# A nanobody against the strands of DUF1579

A histidine marks this binding site, sitting on a strand of a DUF1579 domain-containing protein from an Alphaproteobacteria bacterium. It offers a binder both a flat ring to lean on and a backbone open to hydrogen bonding. The binder here is a 124-residue nanobody, followed through a ranked series of mutants, each made from and compared with the running best. All structures and changes in binding come from computation, not measurement.

Target: MISRAITVSFFTALISGSALAQTPPALPEAAPGRVFCEQTVSYHLADPAIIPEPYRRFLGAWSDAAWDANTCAALIVDDVHPDGAASIVYVYGPMGPNSRVHGGVLHGTGIIRYNELRFQNSDGTQFTFRPAIADLVGHMTTPSGQTYEADFKKTF

Starting nanobody: EVQLVESGGGLVQPGGSLTLSCAASGFTISTYRMAWYRQAPGKKRELVAGIFINGYPEYMDSVKGRFTISRDNAKNSVYLQMNSLRAEDTAVYYCATYRVGFMLYNPDSDPDLWGQGTLVTVSS

Predicted starting complex, target first:
Amino acid sequence: MISRAITVSFFTALISGSALAQTPPALPEAAPGRVFCEQTVSYHLADPAIIPEPYRRFLGAWSDAAWDANTCAALIVDDVHPDGAASIVYVYGPMGPNSRVHGGVLHGTGIIRYNELRFQNSDGTQFTFRPAIADLVGHMTTPSGQTYEADFKKTF
Amino acid sequence: EVQLVESGGGLVQPGGSLTLSCAASGFTISTYRMAWYRQAPGKKRELVAGIFINGYPEYMDSVKGRFTISRDNAKNSVYLQMNSLRAEDTAVYYCATYRVGFMLYNPDSDPDLWGQGTLVTVSS
């Protein structure tokens, strides 16, 4: 699948200033990934100072949570824009040695409105998170209407 | 009516520079990860550079230090500055994104919205 868009492509001769190049500074080496729910996760946390005050409480890594006896969960909110759109990483995996949950790492965008972060999976599963003192309280609602609740502890 | 339109491709000599632009219409890029891919003749399409909504860039190893991805949300556009171009950079370059509003996605899957591409030829 190449594209659904109607586009116009132009061949443009580019005129650029060429100089003997100095090698651009390399980006700083990223820290090694962290492990949540047996999944190695990379993320890029924004500077809290640039996050608008109402949203800053959501920024960070939230873990030590389980939807049920078998399913570990973690949430990383690594940026929030002024309109409330949040960059997120959702992590899930087995809870304990007898769990047969296959874990995963999913990326996405959520929306913060009225002190609540919301997003969904493509299968219609819906997630909400609300601050409670130092934690986020998460709710997961499956397409069949089954509801789960978990406390997500701030890791950093 | 939702589309990505690339521009800025062309013929350039080795060691030269080129700036690619990607203009989005029908949606606002500010809440989407954007990326540049390329496809050389006879090769699979490959990720060149990506940029997260927080502005953090990622690059394939062979372009690190030579290419810079950036975004301008006010102009609804993404750019790829390509410096120190080499013959192996010759390819059709595509702008792409996962257009998913407030949803999770598997980052290993292909983007679901693509432009038509712009040809970059590096030849002496």

Numbering is sequential along each chain and follows no antibody scheme. In the starting model, the nanobody's third binding loop, CDR3, forms backbone hydrogen bonds with target H107 (that histidine), T109 and Q120. CDR2 lies against target H44, D79, H81 and S87, while CDR1 reaches target A85 and T109.

## The CDR3 core and the end of CDR2

What happens to predicted binding with M103L is that it goes down. In CDR3, M103 shares a backbone hydrogen bond with target T109 and rests against target Q120 and S122. With leucine, the model cannot place the nanobody reliably. A branched, greasy side chain may suit this polar patch less well than slender methionine.

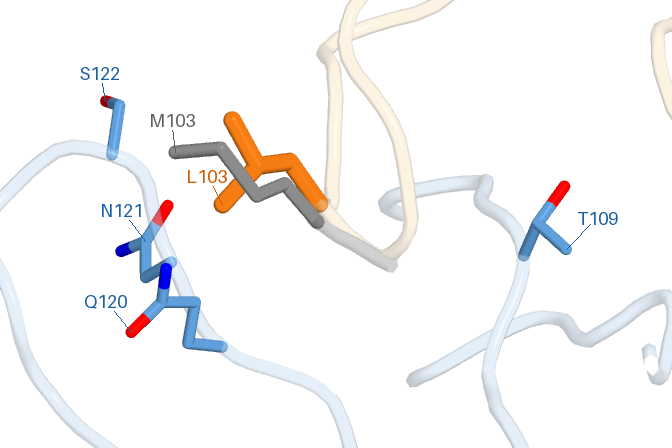
M103L beside target T109, Q120, N121 and S122, with the old side chain in gray, the new one in orange and target residues in blue. The close-ups each come from a single predicted structure, whose polar contacts are dashed; the text counts only contacts that most of the models share.

The effect of E58S on computed binding is about neutral. Neither glutamate nor serine at this CDR2 position keeps a steady hold on the target, which may be why the charge seems dispensable. The nanobody shifts, but the start remains the running best.

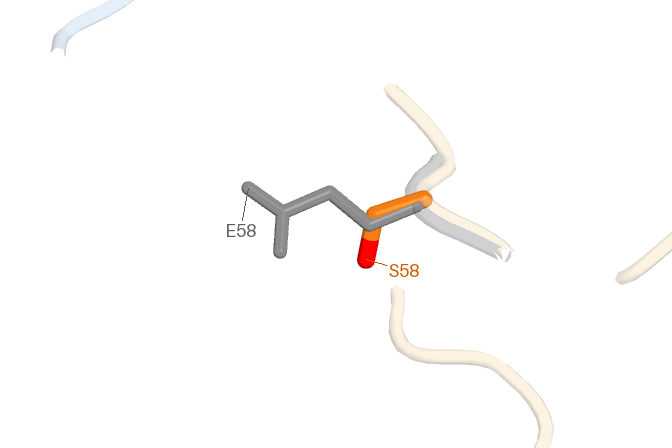
E58S, with the old binder laid onto the new pose and no target residue close enough to draw.

The L104F mutant, modelled with the target, is seemingly a weaker binder. Nanobody L104 nestles among target I88, Y90, L106, F119, N121 and F127, and its backbone bonds to that of target Q120. Phenylalanine yields no dependable complex, so its rigid ring is plausibly too bulky for this largely hydrophobic pocket.

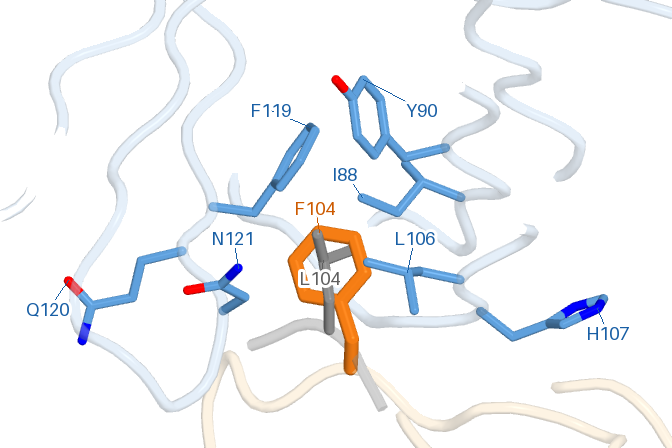
L104F among target I88, Y90, L106, H107, F119, Q120 and N121.

For M103K, predicted binding deteriorates. Methionine's contacts with target T109, Q120 and S122 give way to an uncertain placement. Lysine is also long and unbranched, so its charge may be the trouble beside these neutral residues.

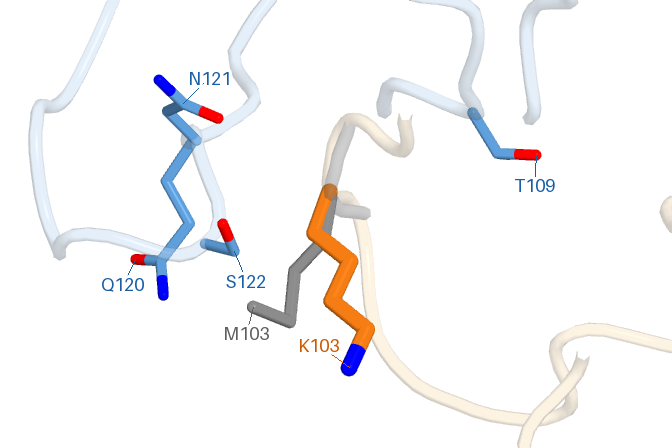
M103K beside target T109, Q120, N121 and S122.

The predicted outcome for F102L is a loss of affinity. Nanobody F102 covers target T109, G110 and I111 and pairs its backbone with target Q120. Leucine preserves the hydrophobic character but leaves the docking in doubt, suggesting that greasiness alone is not enough.

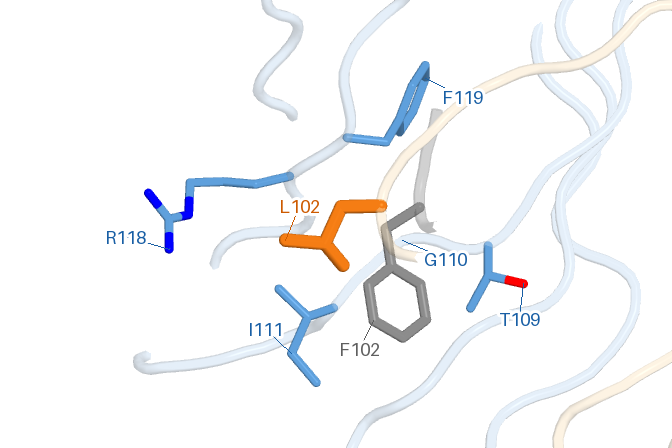
F102L beside target T109, G110, I111, R118 and F119.

What P107R does to modelled binding is weaken it. This CDR3 proline leans on target H107, whereas the arginine mutant has no trustworthy placement. Proline restricts the backbone, so a long, flexible, charged replacement may cost both the contact and the loop's shape.

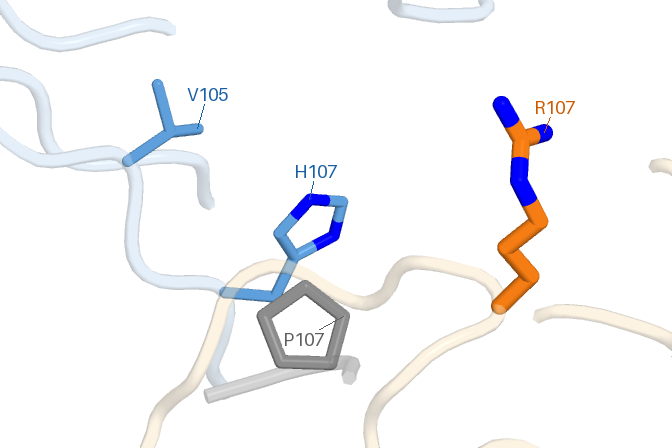
P107R laid onto the earlier design's pose, near target V105 and H107.

With Y59M, predicted binding stays roughly put. Neither residue at this CDR2 position steadily touches the target. The nanobody shifts, bringing its T31 against target H81 while its N54 loses packing and a hydrogen bond with target D79. These changes may offset each other, and the replacement is not kept.

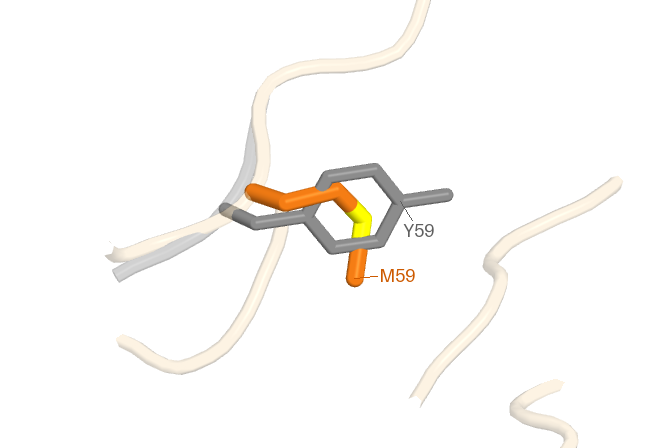
Y59M, with the old binder laid onto the new pose and no target residue close enough to draw.

The effect of L104I on expected binding is negative. Leucine fills the pocket around target I88, Y90 and F119, but its isomer gives no reliable complex. Isoleucine branches closer to the backbone, so together with L104F this suggests a pocket that is particular about shape. The start is still the running best.

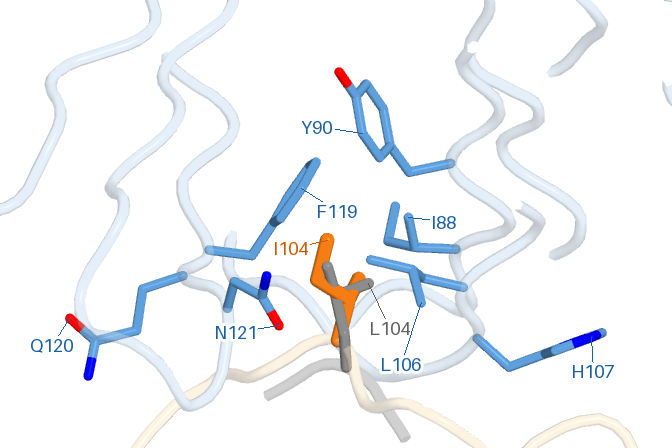
L104I among target I88, Y90, L106, H107, F119, Q120 and N121.

## Across the three loops

The Y56T+M103Q mutant, modelled in complex, is seemingly a far stronger binder. In CDR2, Y56 rests on target H44, which the smaller threonine only grazes. In CDR3, Q103 retains the backbone bond to target T109 and the contact with Q120, though it no longer presses on S122. Glutamine is unbranched, polar and uncharged, which could suit this patch where leucine and lysine do not.

The nanobody also resettles. Its F52 moves from target H44 to H107, and its I53 gains target A85 and A86. Hydrogen bonds from nanobody T31 to target T109 and from nanobody N54 to target H44 disappear. Neither replacement is tested alone, so the credit cannot be divided. Both enter the new running best.

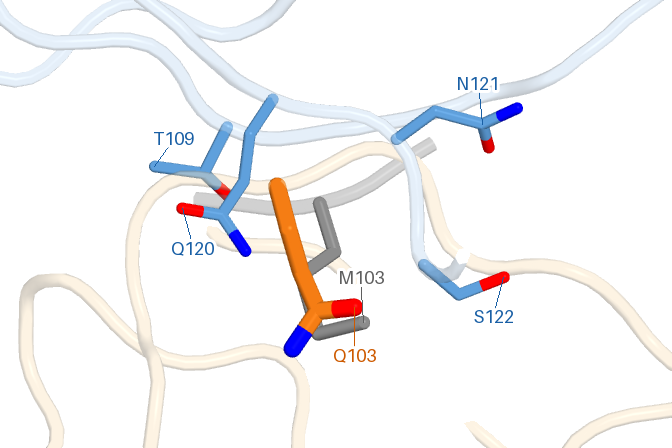
M103Q beside target T109, Q120, N121 and S122.

For the Y32H mutant, binding probably improves, according to the model. Neither tyrosine nor histidine at this CDR1 position makes lasting contact with the target. The nanobody shifts again and its T31 leaves target A85, so the contacts do not explain the gain. Y32H is carried forward.

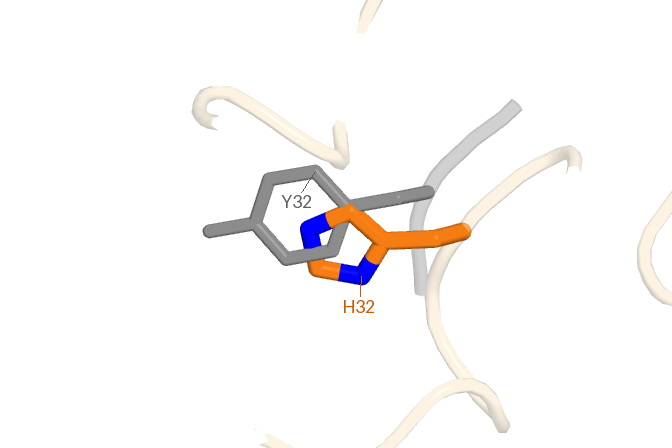
Y32H, with no target residue close enough to draw.

## The CDR3 flank near target S122

The predicted outcome for Y59N+N106E is a loss of affinity. Nanobody position 59 still has no steady target contact. In CDR3, N106 hydrogen-bonds to target S122, and glutamate keeps that bond while reaching target L106. Elsewhere, nanobody Y105 gains contact with target G108, and nanobody N54 loses a hydrogen bond to target S87. That loss, or a charge beside a greasy leucine, could be costly, but neither replacement can be singled out. Both are dropped.

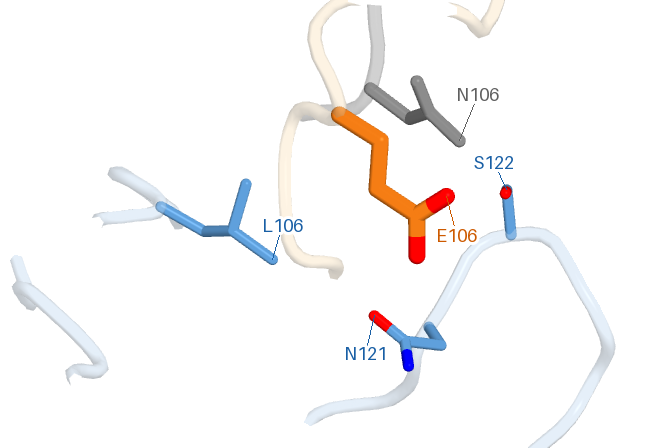
N106E beside target L106, N121 and S122.

What S109G does to computed binding is weaken it greatly. Nanobody S109 merely brushes target S122, and glycine has no steady contact. Again, nanobody Y105 gains target G108 while nanobody N54 loses its bond to target S87. So light a contact hardly accounts for the size of the drop; glycine's extra backbone freedom may loosen CDR3. Serine stays.

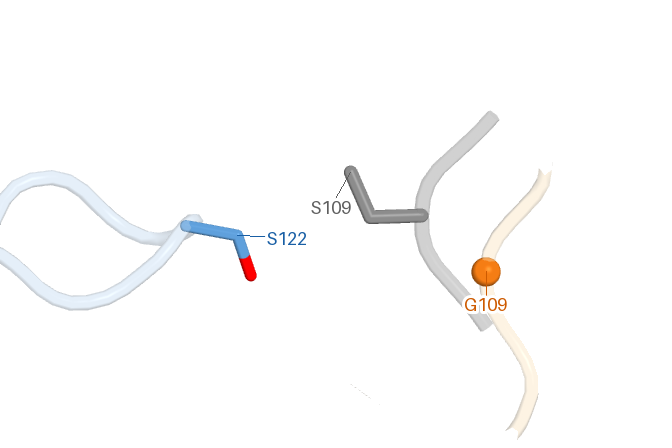
S109G near target S122.

## Along the target strand from H107 to I111

What happens to predicted binding with F102V is that it goes up. Valine keeps phenylalanine's contacts with target G110 and I111 and adds F119, while giving up target T109 and the backbone bond to Q120. Its compact, beta-branched shape favors an extended backbone, which may help where leucine does not. However, F102L is made in the starting design, so the surrounding sequence could also matter. F102V joins the running best.

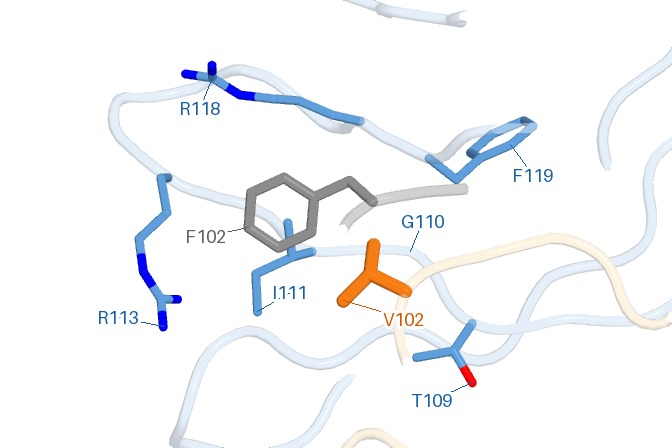
F102V beside target T109, G110, I111, R113, R118 and F119.

The effect of F52Y on modelled binding is strongly negative. Both rings at this CDR2 position lie against target H107, so the contacts leave the result unexplained. One possibility is that the added hydroxyl sheds water without finding a partner. Phenylalanine stays.

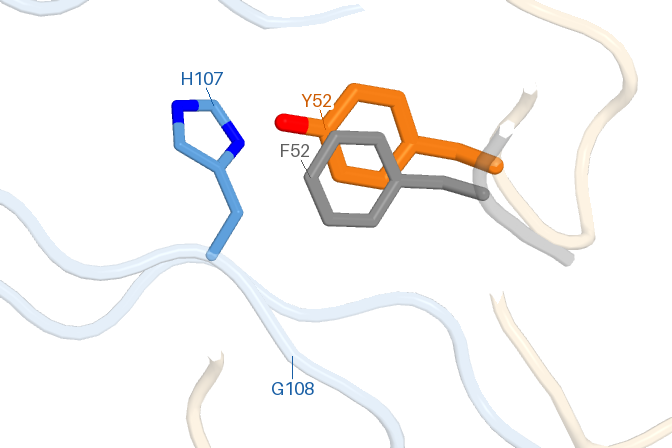
F52Y beside target H107 and G108.

## CDR3 beside target Q120

The V100H mutant, modelled with the target, is seemingly a far weaker binder. Nanobody V100 only skims target Q120, yet histidine leaves the whole complex uncertain. Valine may support the loop's conformation in a way that a larger, polar ring cannot. The running best is unchanged.

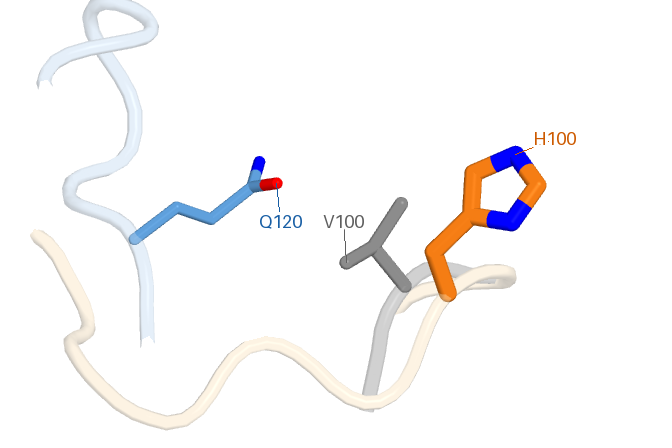
V100H laid onto the earlier design's pose, near target Q120.

## What this target wants

The best design overall carries Y32H+Y56T+F102V+M103Q. It is predicted to bind far better than the start, and its interface is modelled with confidence.

Final nanobody: EVQLVESGGGLVQPGGSLTLSCAASGFTISTHRMAWYRQAPGKKRELVAGIFINGTPEYMDSVKGRFTISRDNAKNSVYLQMNSLRAEDTAVYYCATYRVGVQLYNPDSDPDLWGQGTLVTVSS

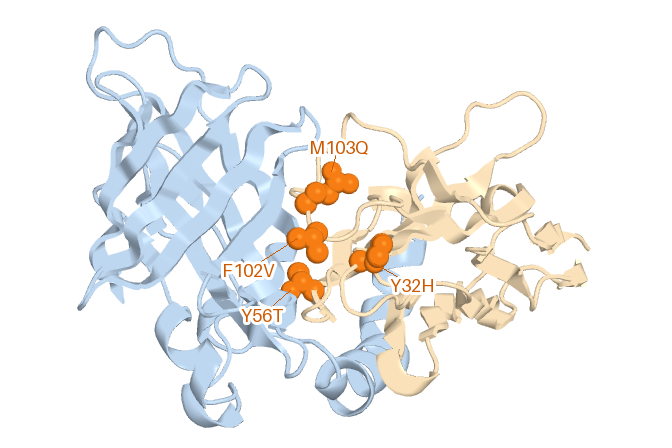
The whole final complex, with the target in pale blue, the nanobody in pale orange and the side chains that differ from the start as orange spheres.

The predictions favor a CDR3 that pairs backbone to backbone with the target's strands: nanobody Q103 with target T109, L104 with target Q120, and Y105 with target H107. Leucine at 104 fills the pocket lined by target I88, Y90, L106 and F119. Beside it, the favored side chains are a compact valine at 102 and a neutral, polar glutamine at 103, the latter in company with threonine at 56.

In CDR2, the favored arrangement puts a plain aromatic ring, F52, against target H107. Hydrophobic I53 covers target H81, A85, A86, S87 and T109, polar N54 bonds to target S87, and small T56 meets target H44. In CDR1, S30 bonds to target D83, and histidine is preferred to tyrosine at 32 for no evident contact reason.

In the backgrounds tried, the predictions disfavor phenylalanine or isoleucine at nanobody position 104, leucine or lysine at 103, leucine at 102, tyrosine at 52 and the Y59N+N106E pair. They also favor keeping the nanobody's V100, P107 and S109, which may matter as much for shaping CDR3 as for touching the target.